Q: The target is an AMMECR1 domain-containing protein from the Parcubacteria group: MNAPAKLAKMVAEYYVKTQTAPDLSGQQPAELLLQRACYVYLYQKPGQRLRAVFGRPLPQCNNLAQEITANTIAAISQSKHITIRRADLSSISYSVAVLDAVQRINDYHHLDPHRYGLYLLSDQGKTSVILPQRPGIETAQDQFATALRESGINLRQEAISLYRFGVQYYD

The starting minibinder is: DKDFDDLSADELFAVLILYLEGLREGEIDVSAKIRDAVLRSDGTYYVEFSNGVTVSASSKRTSRSGLNFAKSVDRR

A: All structures and outcomes here come from computational prediction, and real binding may differ.

Q: The first design changes binder phenylalanine 4 to leucine and arginine 35 to glutamate. Phe4, in a loop, rests against the target's Leu155 and Arg156, and Arg35, in a strand, makes a backbone hydrogen bond to Arg156. How would the pair change engagement?

A: It greatly strengthens predicted engagement, and this design becomes the template. Leu4 keeps the same partners, while Glu35 only grazes Arg156. Binder Leu12 gains the target's Phe144, Ala145 and Leu148, though Val30 and Lys33 give up some contact. Removing a positive charge near Arg156 may help, but neither replacement is tested alone.

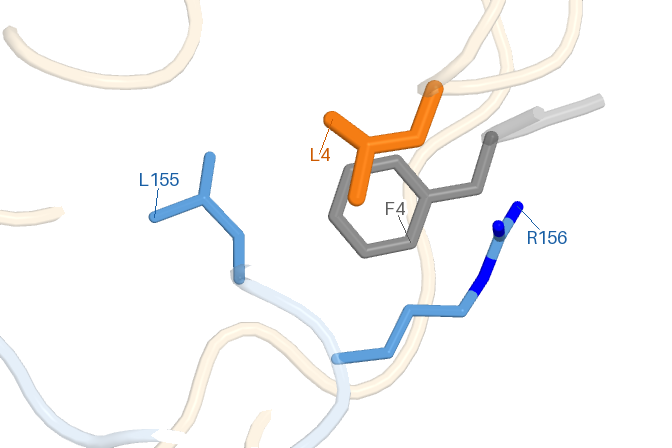
Phenylalanine 4 to leucine beside target Leu155 and Arg156, with the old side chain gray, the new one orange and target residues blue. These views use one predicted model apiece and draw its polar contacts as dashes; the text goes by what most predictions agree on, which may be fewer bonds.

Q: Binder Lys33 lies along the target's loop at Gln157, Glu158 and Ala159. Is lysine 33 to alanine an improvement over the template?

A: No, it's a large predicted step backward. Ala33 reaches only Glu158, and binder Leu12 loses the target's Phe144 and Ala145. In this template, the long side chain seems to help seat the binder.

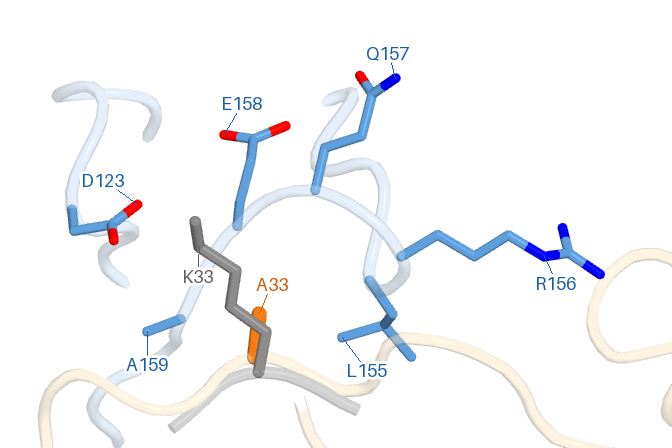
Lysine 33 to alanine near target Gln157, Glu158 and Ala159.

Q: Leu20, in the binder's first helix, sits against the target's Asn106 and Tyr108. Gain, loss or no change from leucine 20 to lysine?

A: A large predicted loss. The binder no longer has a reliable placement. A charged group probably fits poorly where leucine offers a nonpolar surface to the tyrosine.

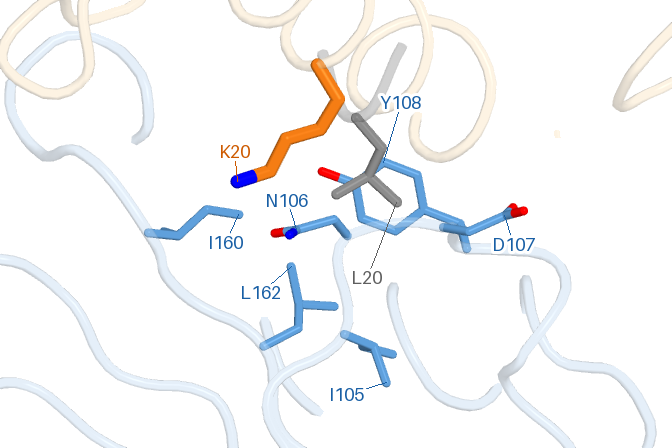
Leucine 20 to lysine near target Asn106 and Tyr108.

Q: Next come leucine 16 to glutamate and isoleucine 34 to leucine. Binder Leu16 contacts the target's Phe144 and Leu162, and Ile34 skims Leu155 and Arg156. Would this design bind better or worse than the template?

A: Much worse, by prediction. The binder shifts, with Glu16 meeting the target's Leu148 instead, and Leu34 contacting Leu155 and bonding to it backbone to backbone. Binder Leu4 and Leu12 lose contacts. A charge on a hydrophobic patch is the likelier cause, though the replacements are not separated.

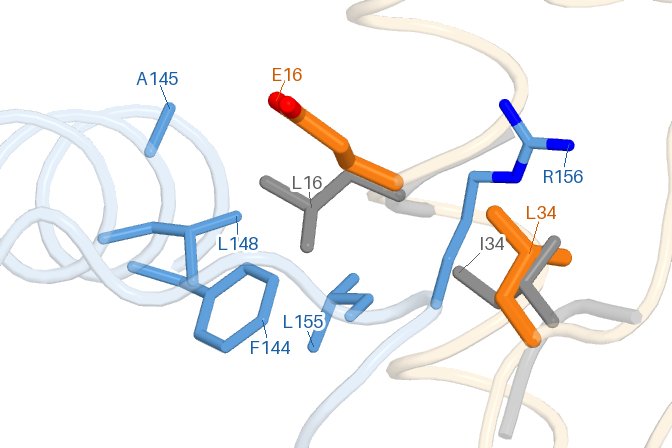
Leucine 16 to glutamate and isoleucine 34 to leucine near target Phe144, Leu148 and Leu155, with the old binder laid onto the new pose.

Q: Binder Leu20 meets the target's Asn106 and Tyr108, and Leu67 brushes Tyr108. How would leucine 20 to histidine with leucine 67 to valine change engagement?

A: It sharply weakens predicted engagement. His20 keeps only Asn106, Val67 has no lasting contact, and binder Tyr19 stops resting against the target's Ile160. Together with the lysine result, this suggests that position 20 prefers a nonpolar side chain, although Val67 may contribute.

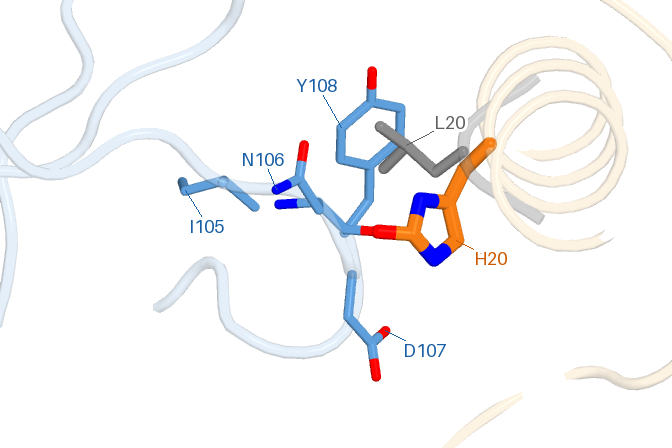
Leucine 20 to histidine near target Asn106 and Tyr108.

Q: Binder Lys33 spans the target's Gln157 to Ala159, and Glu35 grazes Arg156. Is lysine 33 to arginine with glutamate 35 to histidine an improvement?

A: No, it's predicted to be on par, so the template stays. Arg33 keeps lysine's partners and adds a hydrogen bond to the backbone of Arg156, which His35 only grazes. Arginine plausibly substitutes because it preserves length and charge.

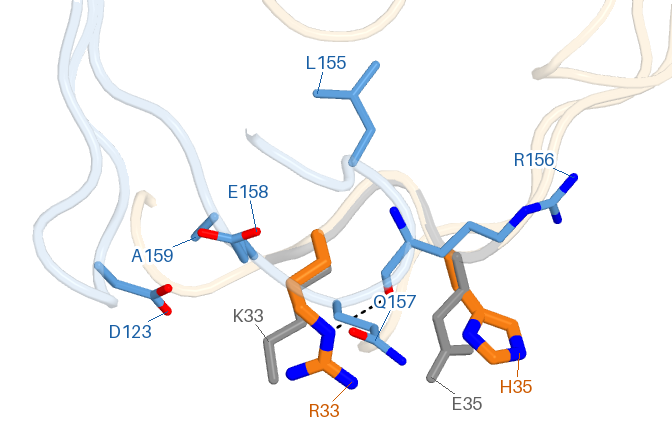
Lysine 33 to arginine and glutamate 35 to histidine near the target loop from Leu155 to Ala159.

Q: Phe13, in the binder's first helix, nestles among the target's Tyr108, Leu111, Ala140, Gln141 and Phe144. Gain, loss or no change from phenylalanine 13 to asparagine?

A: A large predicted loss, with no dependable binding arrangement. A small polar side chain probably cannot fill this largely hydrophobic site.

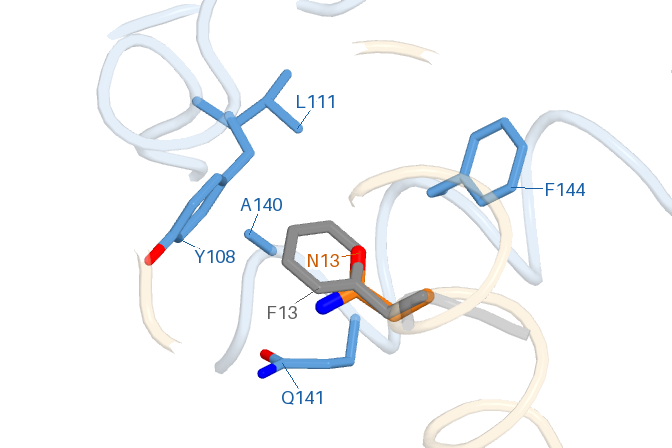
Phenylalanine 13 to asparagine near target Tyr108, Leu111 and Phe144, with the variant laid onto the template's pose.

Q: Binder Asp10, in the same helix, lightly touches the target's Gln141. Would aspartate 10 to histidine bind better or worse?

A: Worse than the template, in the prediction. His10 touches Gln141 just as lightly, so the contacts don't explain the drop.

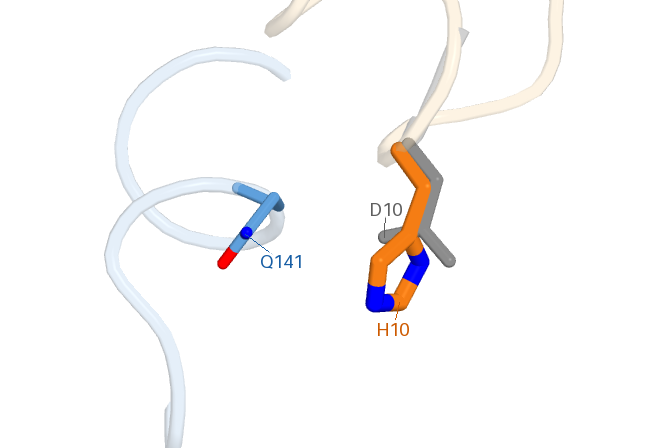
Aspartate 10 to histidine near target Gln141.

Q: Binder Leu4 leans on the target's Leu155 and Arg156. How would leucine 4 to proline change engagement?

A: It greatly weakens predicted engagement. Pro4 keeps only Arg156, and neighboring binder Asp5 loses its salt bridge to that arginine. Binder Lys33 and Ile34 gain hydrogen bonds to the target's backbone, apparently without compensating. Proline's short, rigid ring may both miss Leu155 and misalign the binder's loop.

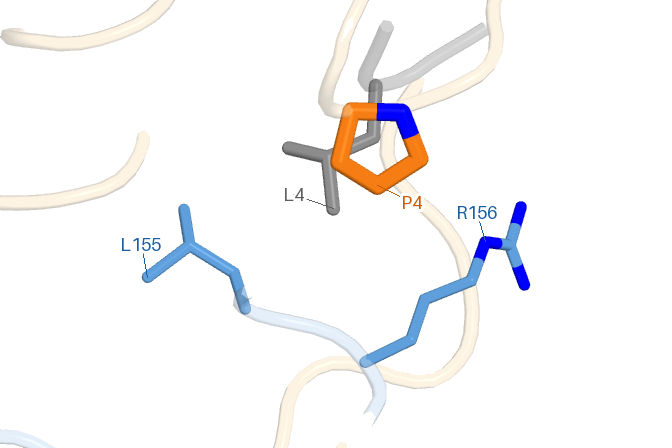
Leucine 4 to proline near target Leu155 and Arg156.

Q: Back at binder Phe13, amid the target's Tyr108, Leu111, Ala140, Gln141 and Phe144, is phenylalanine 13 to isoleucine an improvement?

A: No, it's a big step backward in predicted binding. Ile13 no longer reaches Leu111 or Ala140, and binder Leu12 loses the target's Phe144 and Ala145. Since both isoleucine and asparagine fall short, the site seems to need the ring's size and shape as well as its hydrophobicity.

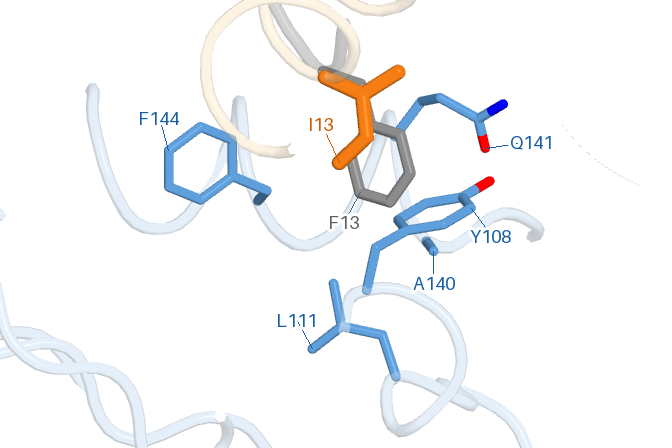
Phenylalanine 13 to isoleucine among target Tyr108, Leu111, Ala140, Gln141 and Phe144.

Q: Val30, in a binder loop, makes only glancing contact with the target's Arg104 and Ala159. Gain, loss or no change from valine 30 to glutamate?

A: A predicted gain, and this design becomes the template. Glu30 lies against Arg104 and forms a salt bridge with it. The longer, negative side chain probably helps by pairing with a charge that valine cannot use.

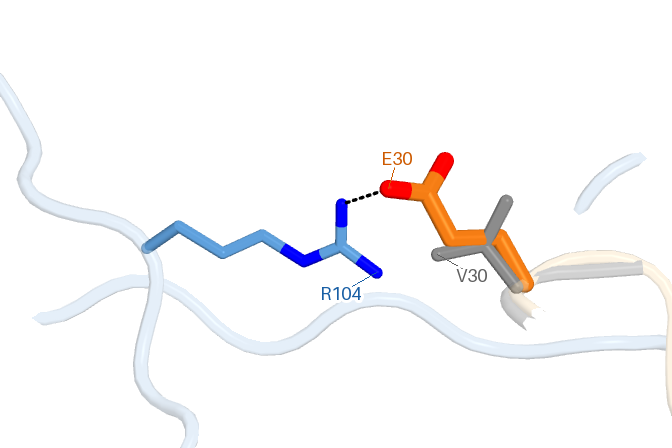
Valine 30 to glutamate beside target Arg104.

Q: Gly66, in the binder's fourth strand, just brushes the target's Tyr108. Would glycine 66 to asparagine bind better or worse than the new template?

A: Neither; predicted binding is about the same, and glycine stays. Asn66 skims the target's Tyr108 and His109, probably too lightly to matter.

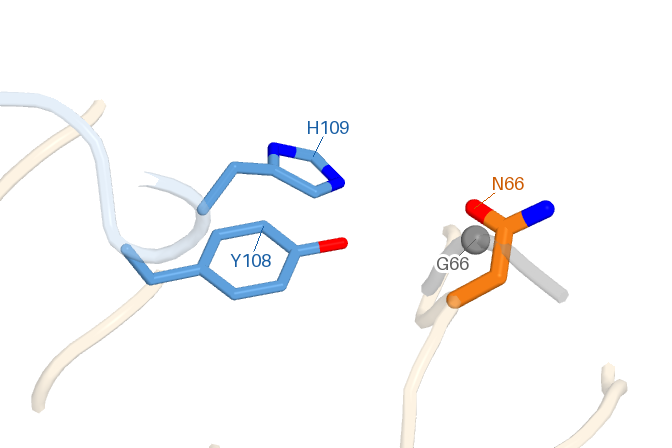
Glycine 66 to asparagine near target Tyr108 and His109.

Q: Binder Ser72, in that strand too, has no consistent contact with the target. How would serine 72 to threonine change engagement?

A: It leaves predicted engagement essentially unchanged, and serine stays. Thr72 makes no consistent contact either, so the extra methyl group likely has nothing to engage.

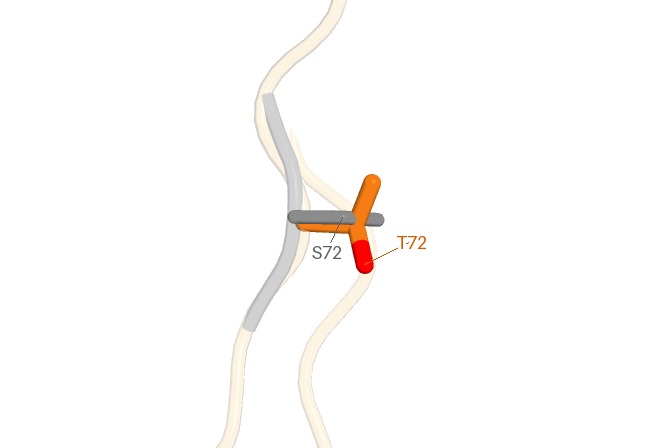
Serine 72 to threonine, with no target residue close enough to be drawn.

Q: Ile17, in the binder's first helix, rests on the target's Tyr108. Is isoleucine 17 to alanine an improvement?

A: No, it's on par in the prediction and is not kept. Ala17 still meets Tyr108, while binder Leu20, Ser65 and Leu67 gain contacts with the target's Asp107, His109 and Tyr108, respectively. These may offset the lost bulk.

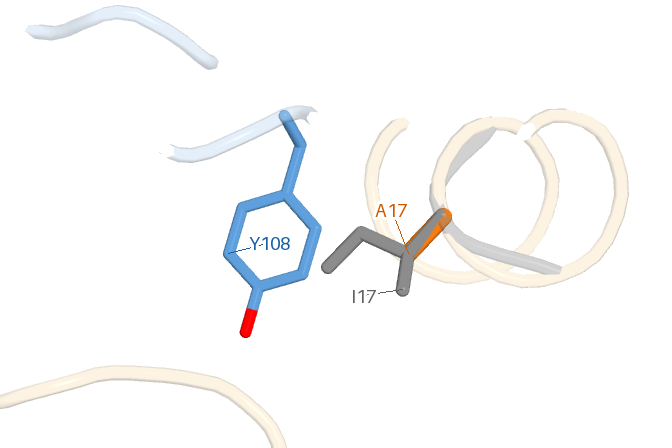
Isoleucine 17 to alanine beside target Tyr108.

Q: In that helix, binder Leu16 contacts the target's Phe144 and Leu162, and Arg24 contacts Asn106. Gain, loss or no change from leucine 16 to arginine with arginine 24 to methionine?

A: A large predicted loss, leaving the binder's position uncertain. Designs with either charge at position 16 fare badly, which suggests that the patch needs a hydrophobic partner, though each carries a second replacement.

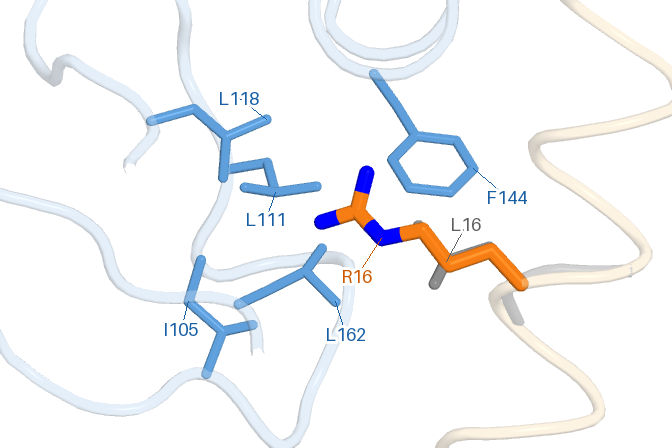
Leucine 16 to arginine near target Phe144 and Leu162, with the variant laid onto the template's pose.

Q: In this template, binder Leu67 makes a backbone hydrogen bond to the target's Tyr108. Would leucine 67 to proline bind better or worse?

A: About the same, as modelled, and leucine stays. Pro67 only grazes Tyr108, so the bond appears dispensable. This also hints that His20 is the main problem in the earlier design with Val67.

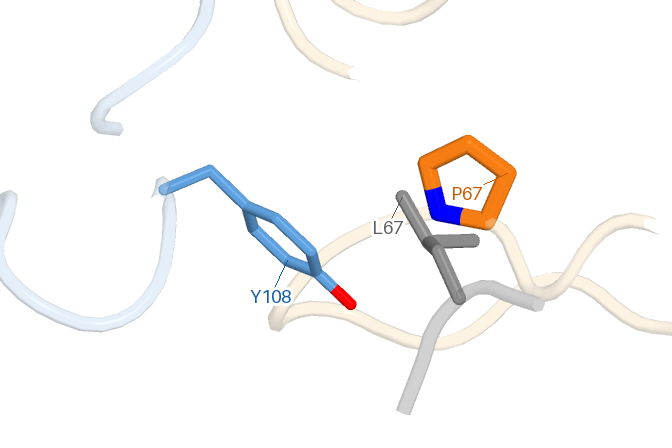
Leucine 67 to proline near target Tyr108.

Q: Binder Lys33 now runs along the target's Arg156 to Ala159, and Asp36 forms a salt bridge with Arg156. How would lysine 33 to alanine with aspartate 36 to glutamate change engagement?

A: It leaves predicted engagement about level, and the template stays. Ala33 keeps only Glu158, Glu36 has no stable contact, and binder Ile34 gains a backbone hydrogen bond with the target's Leu155. Ala33 is costly in the earlier template, so Glu30 or Glu36 may cushion it here, but which is unresolved.

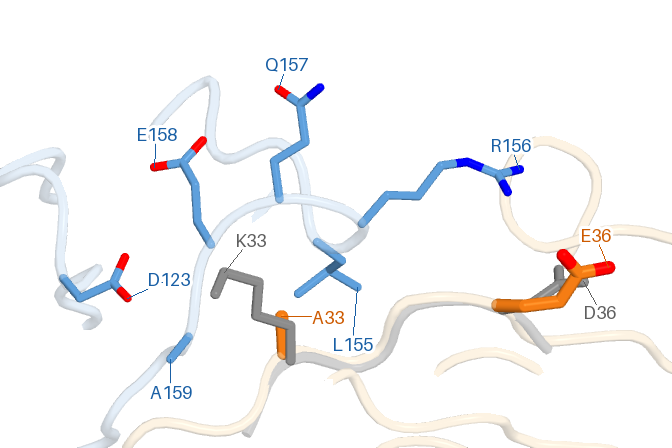
Lysine 33 to alanine and aspartate 36 to glutamate near the target loop from Leu155 to Ala159.

Q: Binder Asp36 pairs with the target's Arg156, and the backbone of Leu67 bonds to Tyr108. Is aspartate 36 to glutamate with leucine 67 to proline an improvement?

A: No, it's predicted to be on par and is not kept. Glu36 loses the pairing, Pro67 merely skims Tyr108, and binder Glu30 loses its salt bridge to the target's Arg104. Binder Ile34 again bonds to the backbone of the target's Leu155, which may compensate.

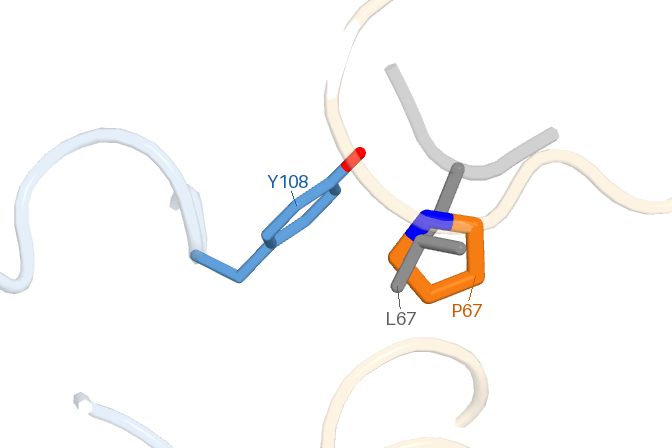
Leucine 67 to proline near target Tyr108.

Q: Which design is best overall?

A: The one carrying phenylalanine 4 to leucine, arginine 35 to glutamate and valine 30 to glutamate. It is predicted to bind far better than the start, with a confidently modelled interface.

Its sequence is: DKDLDDLSADELFAVLILYLEGLREGEIDESAKIEDAVLRSDGTYYVEFSNGVTVSASSKRTSRSGLNFAKSVDRR

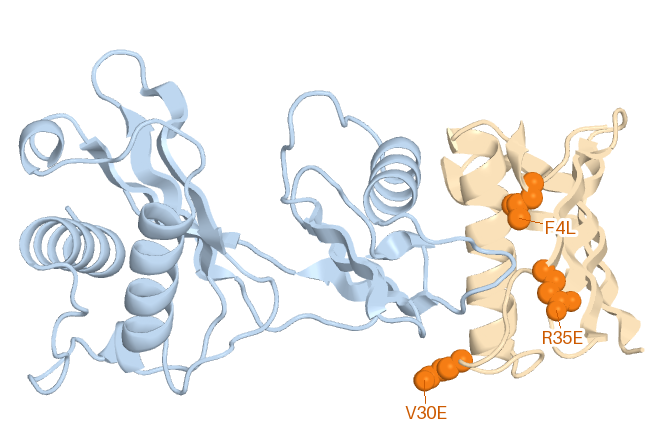
The final complex, with the target pale blue, the binder pale orange and side chains that differ from the start as orange spheres.

Q: What does this target want from a binder?

A: The predictions favor a hydrophobic face on the binder's first helix. That means a large aromatic side chain at position 13 among the target's Tyr108, Leu111 and Phe144, leucine at 20 against Tyr108, and probably leucine at 16 against Phe144 and Leu162. Binder Leu12 and Tyr19 extend that face, though neither is varied.

Around it, they favor binder Leu4 beside the target's Leu155, carried with Glu35, and glutamate at 30 facing the target's Arg104. A long, positive side chain at binder position 33 is the safer choice, though its importance depends on context. Binder positions 17, 36, 66, 67 and 72 tolerate some change.

They disfavor shrinking binder Phe13, putting charged or polar groups at 16 or 20, proline at 4 and histidine at 10. Extra hydrogen bonds at the edges do not appear to make up for a disturbed hydrophobic core.